User: How can a binder grip a site where exposed hydrophobic side chains lie among acidic ones? The target is an acyl carrier protein from an unclassified Streptomyces, and the binder is a 92-residue miniprotein.

Target sequence: MTRNQVLEELTPLIRELTRSAPDDIAPAHHLENDLDLDSLTQMDLVSSLERHFSIKVLDAELTGLHTVGDLVDLVVGKV

Starting binder: SLYRELERELEKLPEEPFDKPEDLAEAIEEVVRDMFEREGGAVKARDLENIVRELAGEKGLSEEDAEDIIRRARAVLKALYDEKLKIIEAAQ

Predicted structure:
């Protein structure tokens, strides 16, 4: 999958977890500062993307997730 | 099923907690800690909130007390997740 395809599929998963998302969710958006996703809600998001993309996110991979682009890169690297 | 496991643990709470909502909140917080450890941190906050709200309604709690219990349970889960992330970072 391309980064754009992943972003398109990731967008509705993010919108289910926040009402503060801009109309055009972009890779540069910060998960906490721009999308109002705290650490706990980010864990819910990771679980949702694992199910949606049929992937497993390792504990060691959790600490590097700060932006939407980080999530996209994580998914691209596993599909 | 995680829903059934969480429901089973929460049903161990007093059936009539009308006099001491604080005791119920503490019991639910302990359930959250136990579930987090047993499930390896795979406890979804949204699922927890929905289950607690449903069971609080069944036990006849006010909406205010139910939302307070949810807020406290979510805070416990967040603290557990934050600690897990600190441990992971320290190991890197």
């Amino acid at each position: 999958m391309t980064r754009n395809q992943v972003l398109e599929e990731l967008t509705p998963l993010i919108r289910e977890l926040t009402r503060s998302a801009p109309d055009d969710i972009a890779p540069a958006h910060h998960l906490e500062n721009d999308l109002d996703l705290d650490s706990l809600t980010q864990m819910d998001l990771v679980s949702s993307l694992e199910r949606h993309f049929s992937i497993k996110v390792l504990d060691a991979e959790l600490t590097g997730l700060h932006t939407v682009g980080d999530l996209v890169d994580l998914v691209v690297g596993k599909v | 099923s995680l829903y059934r496991e969480l429901e089973r643990e929460l049903e161990k709470l007093p059936e009539e907690p009308f006099d001491k909502p604080e005791d119920l909140a503490e019991a639910i917080e302990e359930v959250v800690r136990d579930m987090f450890e047993r499930e390896g941190g795979a406890v979804k906050a949204r699922d927890l909130e929905n289950i607690v709200r449903e069971l609080a309604g069944e036990k006849g709690l006010s909406e205010e007390d139910a939302e307070d219990i949810i807020r406290r349970a979510r805070a416990v889960l967040k603290a557990l997740y934050d600690e897990k992330l600190k441990i992971i970072e320290a190991a890197q």

Reply: It has to cover the target's Leu40, Met43 and Leu62 while accommodating Asp38, Asp44 and Asp59, whose charges are costly to bury without partners. The starting binder approaches with helix 4, the beginning of helix 3 and the loop before it. Every structure and effect here is predicted, and none comes from a binding measurement. Each candidate is compared with the template, the best design up to that point.

User: Binder Lys84, in helix 4, forms a salt bridge with target Asp59. What does K84A do?

Reply: It is predicted to be harmful. Alanine makes no lasting contact, so the likely cost is an ion pair lost with nothing to replace it. The starting design remains the template.

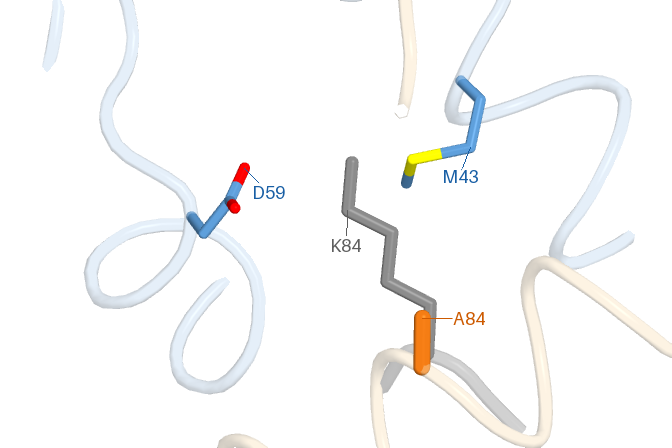
K84A near target Met43 and Asp59, with the old side chain gray, the new one orange and target residues blue. Throughout, dashed lines are the polar contacts of just the one model drawn; the discussion ignores those that don't recur across predictions.

User: What about A45G/Y81V? Binder Ala45, in helix 3, touches target Leu40 and makes a backbone hydrogen bond to Asp44, while Tyr81, in helix 4, lies against target Leu40 and Met43.

Reply: The modelled interaction gets much stronger, and this becomes the template. Gly45 keeps the backbone bond and Val81 meets target Ser39 and Met43, though binder Glu89 leaves target Thr63. Smaller residues may let the helices settle closer, but neither substitution can be credited alone.

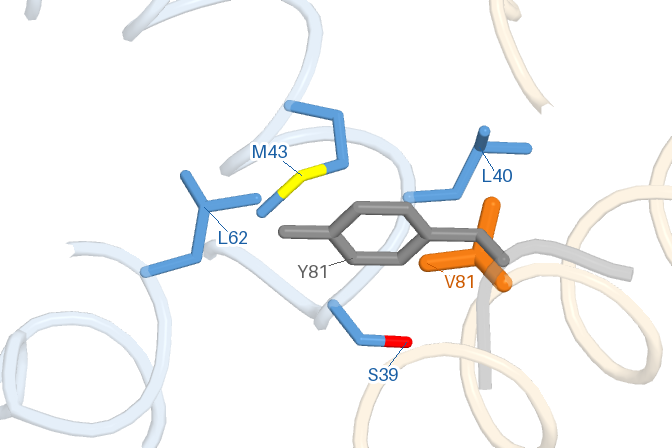
Y81V with target Ser39, Leu40, Met43 and Leu62.

User: Consider K44R/G45V/R46F/Q92W. The binder's loop residue Lys44 touches target Ser47, Gly45 and Arg46 bond through the backbone to target Asp44, and Arg46 also reaches Glu16 and Leu17. Terminal Gln92 hydrogen-bonds to target Thr63 and the Ala60 backbone.

Reply: This set is predicted to be very harmful. Val45 gains target Leu40, but Arg44 sits near the like charge of target Arg51, Phe46 only grazes Asp44, and Trp92 finds no stable partner. Losing polar anchors at both ends of the interface probably contributes.

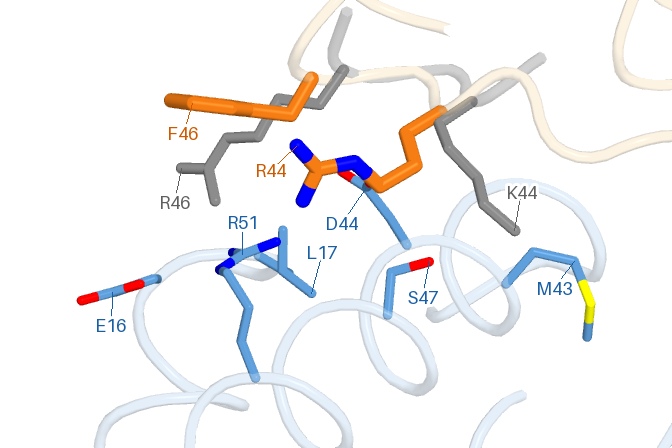
K44R and R46F with target Glu16, Leu17, Asp44, Ser47 and Arg51.

User: And K44E/L77A/K78R/K84L? Besides Lys44 on target Ser47 and Lys84 paired with Asp59, this involves binder Leu77 and Lys78 in helix 4. Both touch target Leu40, and Lys78 also meets Asp38.

Reply: The modelled interaction gets far weaker. No reliable binding arrangement emerges, so the new contacts are unknown. Reduced cover for Leu40 and the removal of the Lys84 charge are plausible causes.

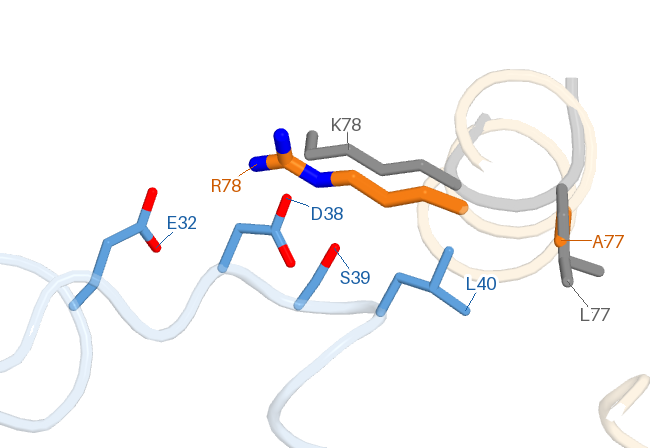
K78R and L77A, overlaid on the template's pose, with target Asp38, Ser39 and Leu40.

User: What if K78N comes alone, replacing that lysine against target Asp38 and Leu40?

Reply: That is predicted to be harmless, with no clear gain, so the template stays. Asn78 retains both contacts and hydrogen-bonds to Asp38 and the backbone of Ser39 and Leu40. A neutral polar group can apparently stand in for the charge here.

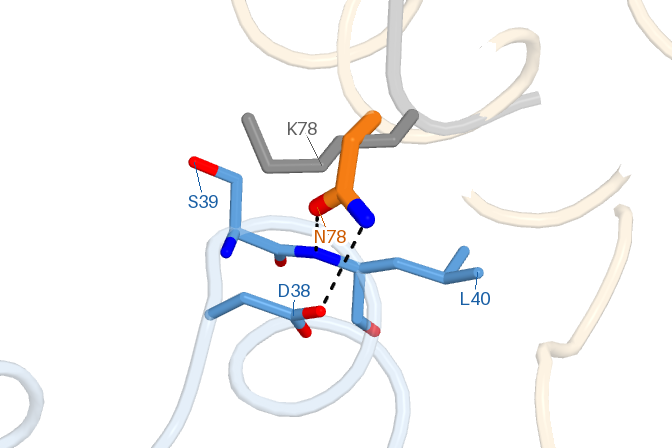
K78N with target Asp38, Ser39 and Leu40.

User: Binder Ile88, late in helix 4, rests on target Asp59 and Thr63. How does I88R fare?

Reply: The modelled interaction gets much weaker. Arginine touches the same residues, so the contacts alone do not explain it. No salt bridge to Asp59 appears, and a compact hydrophobic side chain may simply fit better than a long charged one.

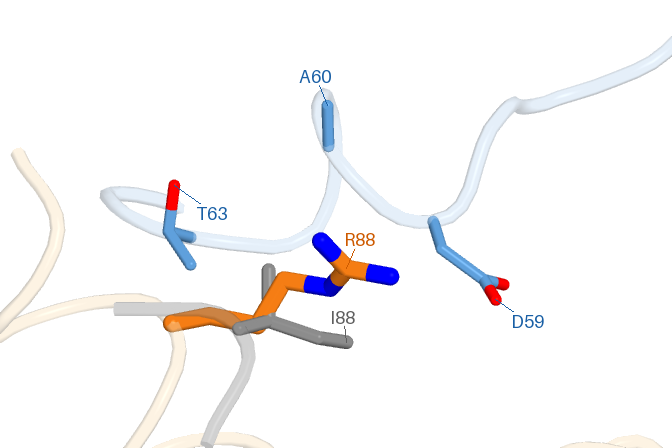
I88R with target Asp59, Ala60 and Thr63.

User: Binder Arg74, in helix 4, pairs with target Asp38, hydrogen-bonds to Thr41 and touches Leu40. What happens with R74Y?

Reply: The substitution is predicted to be harmful. Tyr74 keeps only Leu40, and binder Val81 slips off target Met43. The ring may disturb the seating of the helix, an effect that cannot be separated here from the lost polar contacts.

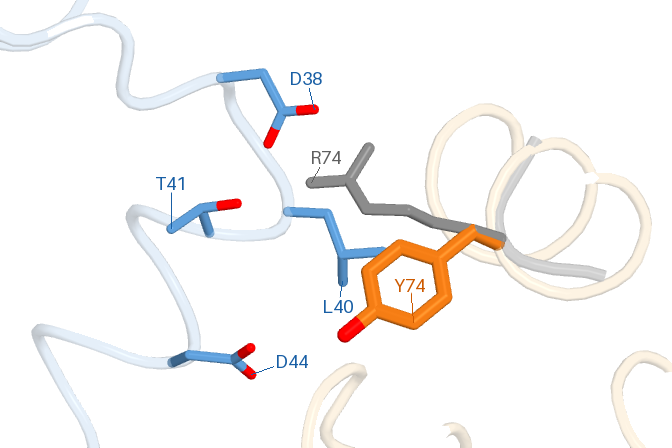
R74Y with target Asp38, Leu40, Thr41 and Asp44.

User: And L77V, where the binder's leucine lies against target Leu40?

Reply: The modelled interaction gets weaker. Valine still reaches Leu40, but it is shorter and less favorable in a helix, so looser packing or a less stable helix could be responsible.

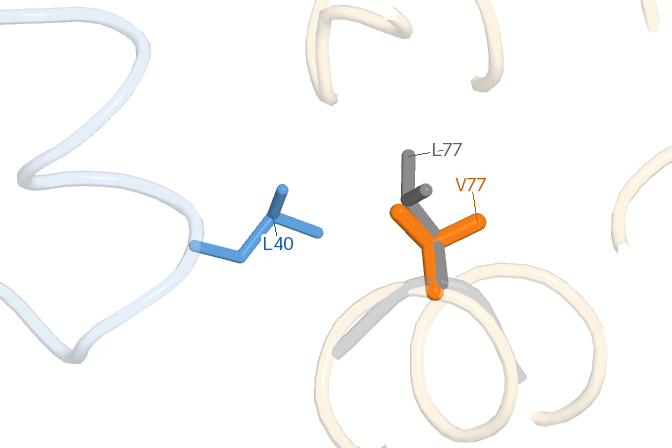
L77V with target Leu40.

User: What does L85K/I88A do? In binder helix 4, Leu85 contacts target Leu62, and Ile88 contacts Asp59 and Thr63.

Reply: Together they are predicted to be severely harmful. Lys85 merely brushes target Gln42 and Ala88 hardly reaches Thr63, although binder Gln92 now leans on that threonine. The pair probably strips hydrophobic cover from this end of the site.

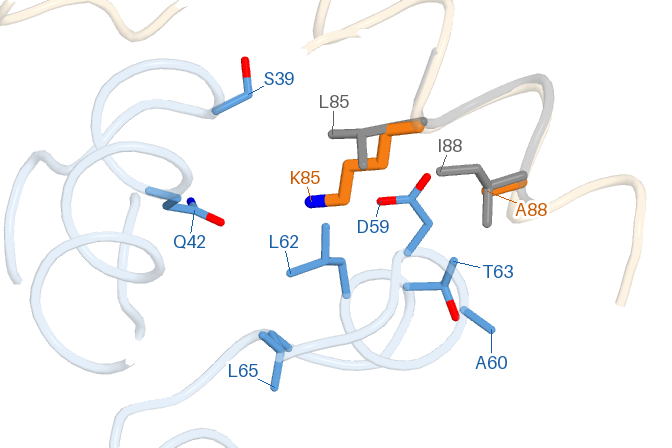
I88A and L85K with target Gln42, Asp59, Leu62 and Thr63.

User: Take R46W/K78D. Binder Arg46 engages target Glu16, Leu17 and Asp44, and Lys78 sits on target Asp38 and Leu40.

Reply: The result is a weaker modelled interaction. Trp46 has no consistent contact, while Asp78 bonds to the target backbone as asparagine does but places a negative charge beside Asp38. Binder Arg74 switches from target Asp38 to Asp44, and Gly45 loses its backbone bond. Charge repulsion and the missing Arg46 contacts could both matter.

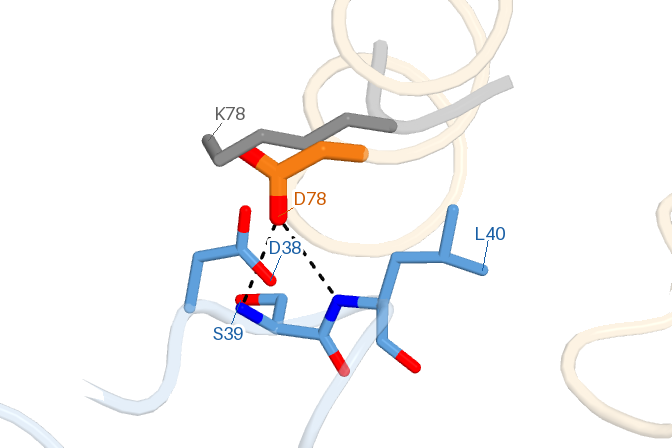
K78D with target Asp38, Ser39 and Leu40.

User: How about R74L/V81I/L85E/I88V, all along binder helix 4? On the target, Arg74 meets Asp38, Leu40 and Thr41, Val81 meets Ser39 and Met43, Leu85 meets Leu62, and Ile88 meets Asp59 and Thr63.

Reply: The combination is predicted to be very harmful. The binder adopts a different pose, with Leu74 on target Met43, Leu62 and Thr63, and Ile81 on Leu40, Met43 and Asp44. Glu85 and Val88 largely disengage. A charge in place of Leu85 may dislodge the helix, but the shift obscures individual effects.

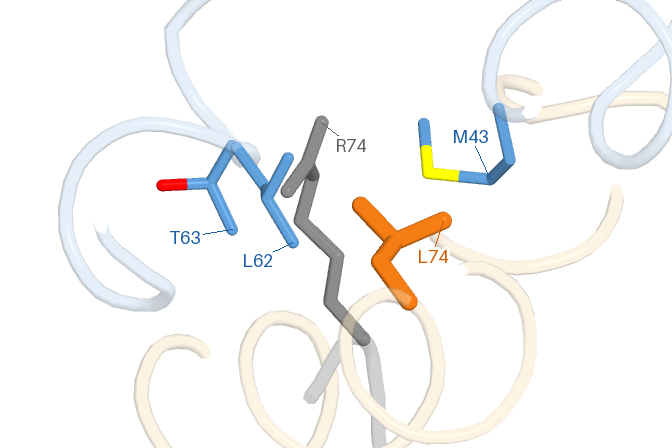
R74L with target Met43, Leu62 and Thr63, the template overlaid on the candidate's pose.

User: Binder Gly41, in the loop before helix 3, has no regular contact with the target. What does G41F do?

Reply: It is predicted to be helpful and becomes the template. Phe41 settles against target Met43, Asp59 and Leu62, and binder Glu89 regains target Thr63. Binder Val81 eases off Met43 and the Lys84 salt bridge disappears, so the ring's hydrophobic burial seems to outweigh those losses.

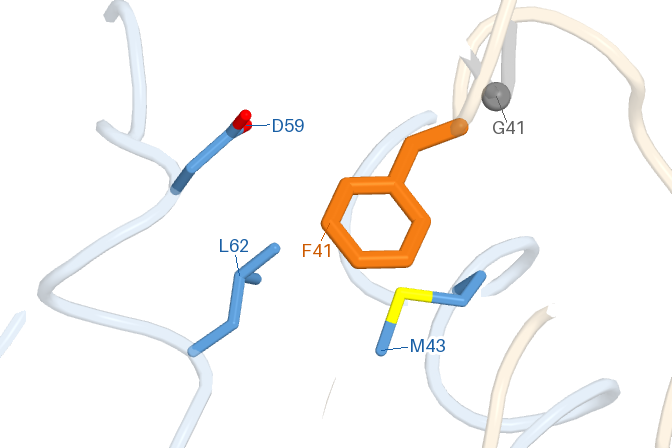
G41F with target Met43, Asp59 and Leu62.

User: And G45K/R74L? Binder Gly45 makes its backbone bond to target Asp44, and Arg74 contacts Asp38, Leu40 and Thr41.

Reply: The modelled interaction is essentially unchanged, and the template stands. Leu74 keeps only Leu40, while Lys45 preserves the backbone bond, touches Leu40 and takes over hydrogen bonding to target Thr41. One substitution may compensate for the other; in this setting, neither Gly45 nor the Arg74 salt bridge appears essential.

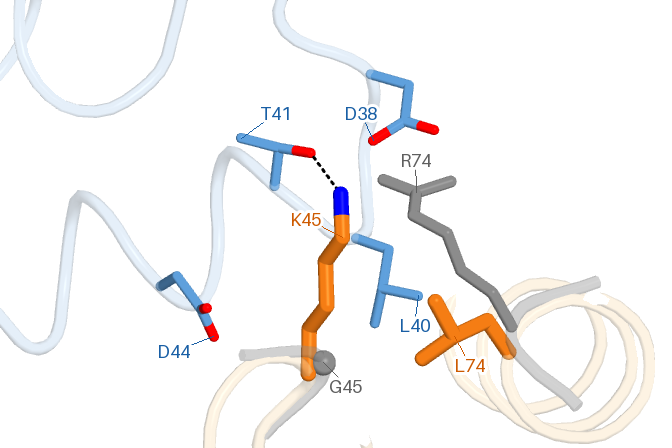
G45K and R74L with target Asp38, Leu40, Thr41 and Asp44.

User: What about F41D/Q92M? Binder Phe41 covers target Met43, Asp59 and Leu62, and Gln92 bonds to target Ala60 and Thr63.

Reply: The modelled interaction gets sharply weaker, even though the Lys84 salt bridge returns. Binder Asp41 faces the like charge of target Asp59, and Met92 only skims its neighbors. Repulsion, lost burial and lost hydrogen bonds probably add up.

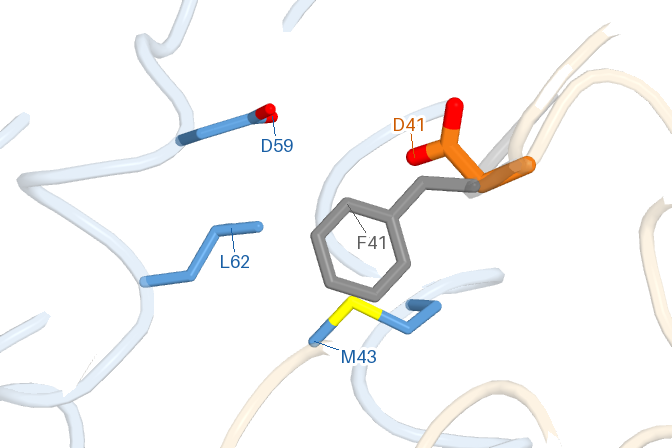
F41D with target Met43, Asp59 and Leu62.

User: Consider F41M/K44R/L85R/Q92A. Binder Phe41 and Gln92 have those same partners, Lys44 lightly touches target Met43, Asp44 and Ser47, and Leu85 rests on Leu62.

Reply: These are predicted to be highly harmful together. Met41 keeps target Asp59 and Leu62 but misses Met43, Arg44 touches Ser47, and Ala92 disengages. Arg85 hydrogen-bonds to target Gln42 and the Leu62 backbone, which apparently cannot offset the combined losses.

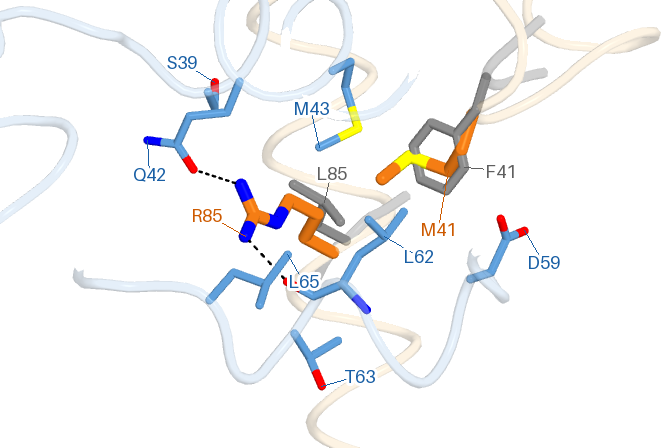
L85R and F41M with target Gln42, Met43, Asp59 and Leu62.

User: And F41D/L77I/D82I/E83K? Along with Phe41 on target Met43, Asp59 and Leu62, this changes binder Leu77 on Leu40, Asp82, which hydrogen-bonds to target Ser39, and Glu83, a helix 4 residue with no steady partner.

Reply: The modelled interaction gets far weaker. The complex is too uncertain to assign contacts. An acid replacing the ring is again a suspect, as is isoleucine's inability to preserve the side-chain bond to Ser39.

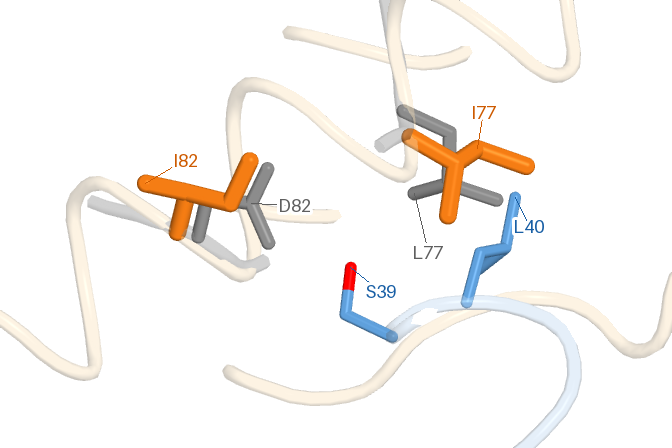
D82I and L77I, overlaid on the template's pose, with target Ser39 and Leu40.

User: What does E11S/P14V/K44L/V81I do? Binder Glu11 and Pro14, in helix 1, make no lasting target contact. Lys44 grazes target Met43, Asp44 and Ser47, and Val81 grazes Ser39, Leu40 and Met43.

Reply: The set is predicted to be helpful and becomes the template. Leu44 lies against target Ser47, Ile81 against Leu40 and Met43, and Ser11 and Val14 stay out of the interface. Binder Arg46 gains a hydrogen bond to target Ser48, while Arg74 loses its bonds to Asp38 and Thr41. Fuller hydrophobic packing is a plausible reason, though no substitution is isolated.

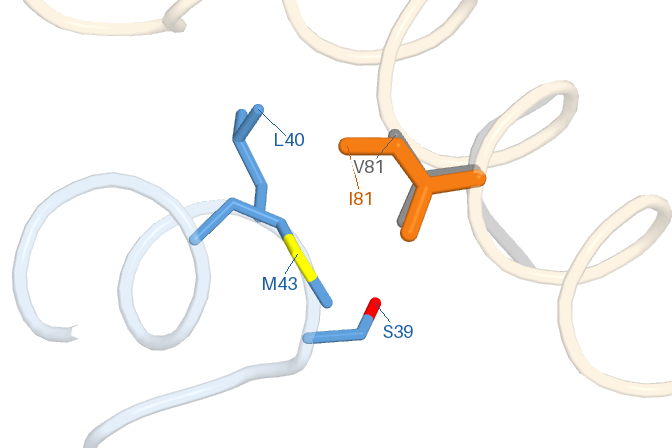
V81I with target Ser39, Leu40 and Met43.

User: Which design is best overall?

Reply: That latest template, carrying E11S/P14V/G41F/K44L/A45G/Y81I. Its modelled interaction is much stronger than the starting design's, and its interface is predicted with confidence.

Final binder: SLYRELERELSKLVEEPFDKPEDLAEAIEEVVRDMFEREGFAVLGRDLENIVRELAGEKGLSEEDAEDIIRRARAVLKALIDEKLKIIEAAQ

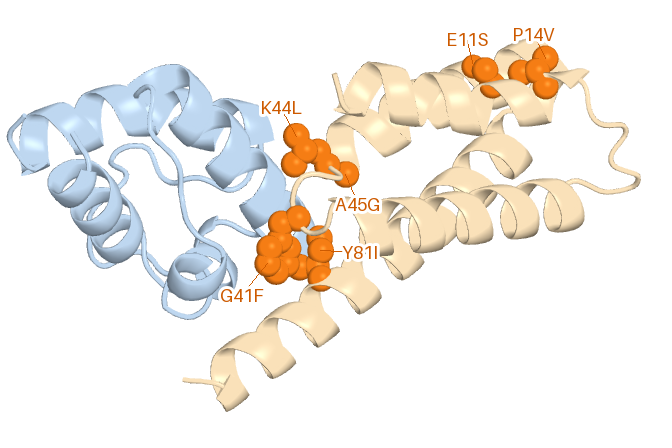
The final complex, with the target pale blue, the binder pale orange and side chains that differ from the start as orange spheres.

User: What does this target want from a binder?

Reply: The predictions favor continuous hydrophobic cover over target Leu40, Met43 and Leu62. On the binder, that means an aromatic ring at 41, leucine at 77, a branched aliphatic residue at 81, and Leu85 and Ile88 toward the end of helix 4. Single substitutions support the choices at 41, 77 and 88, whereas those at 81 and 85 rest on combinations.

Around that core, the favored designs keep backbone bonds from binder Gly45 and Arg46 to target Asp44, binder Asp82 on target Ser39, and binder Gln92 on target Ala60 and Thr63. Binder position 78 accepts lysine or asparagine, and salt bridges from 74 and 84 appear dispensable when other contacts compensate. The predictions argue against shortening Leu77, tyrosine at 74, charges at 85 or 88, and acids facing target Asp38 or Asp59.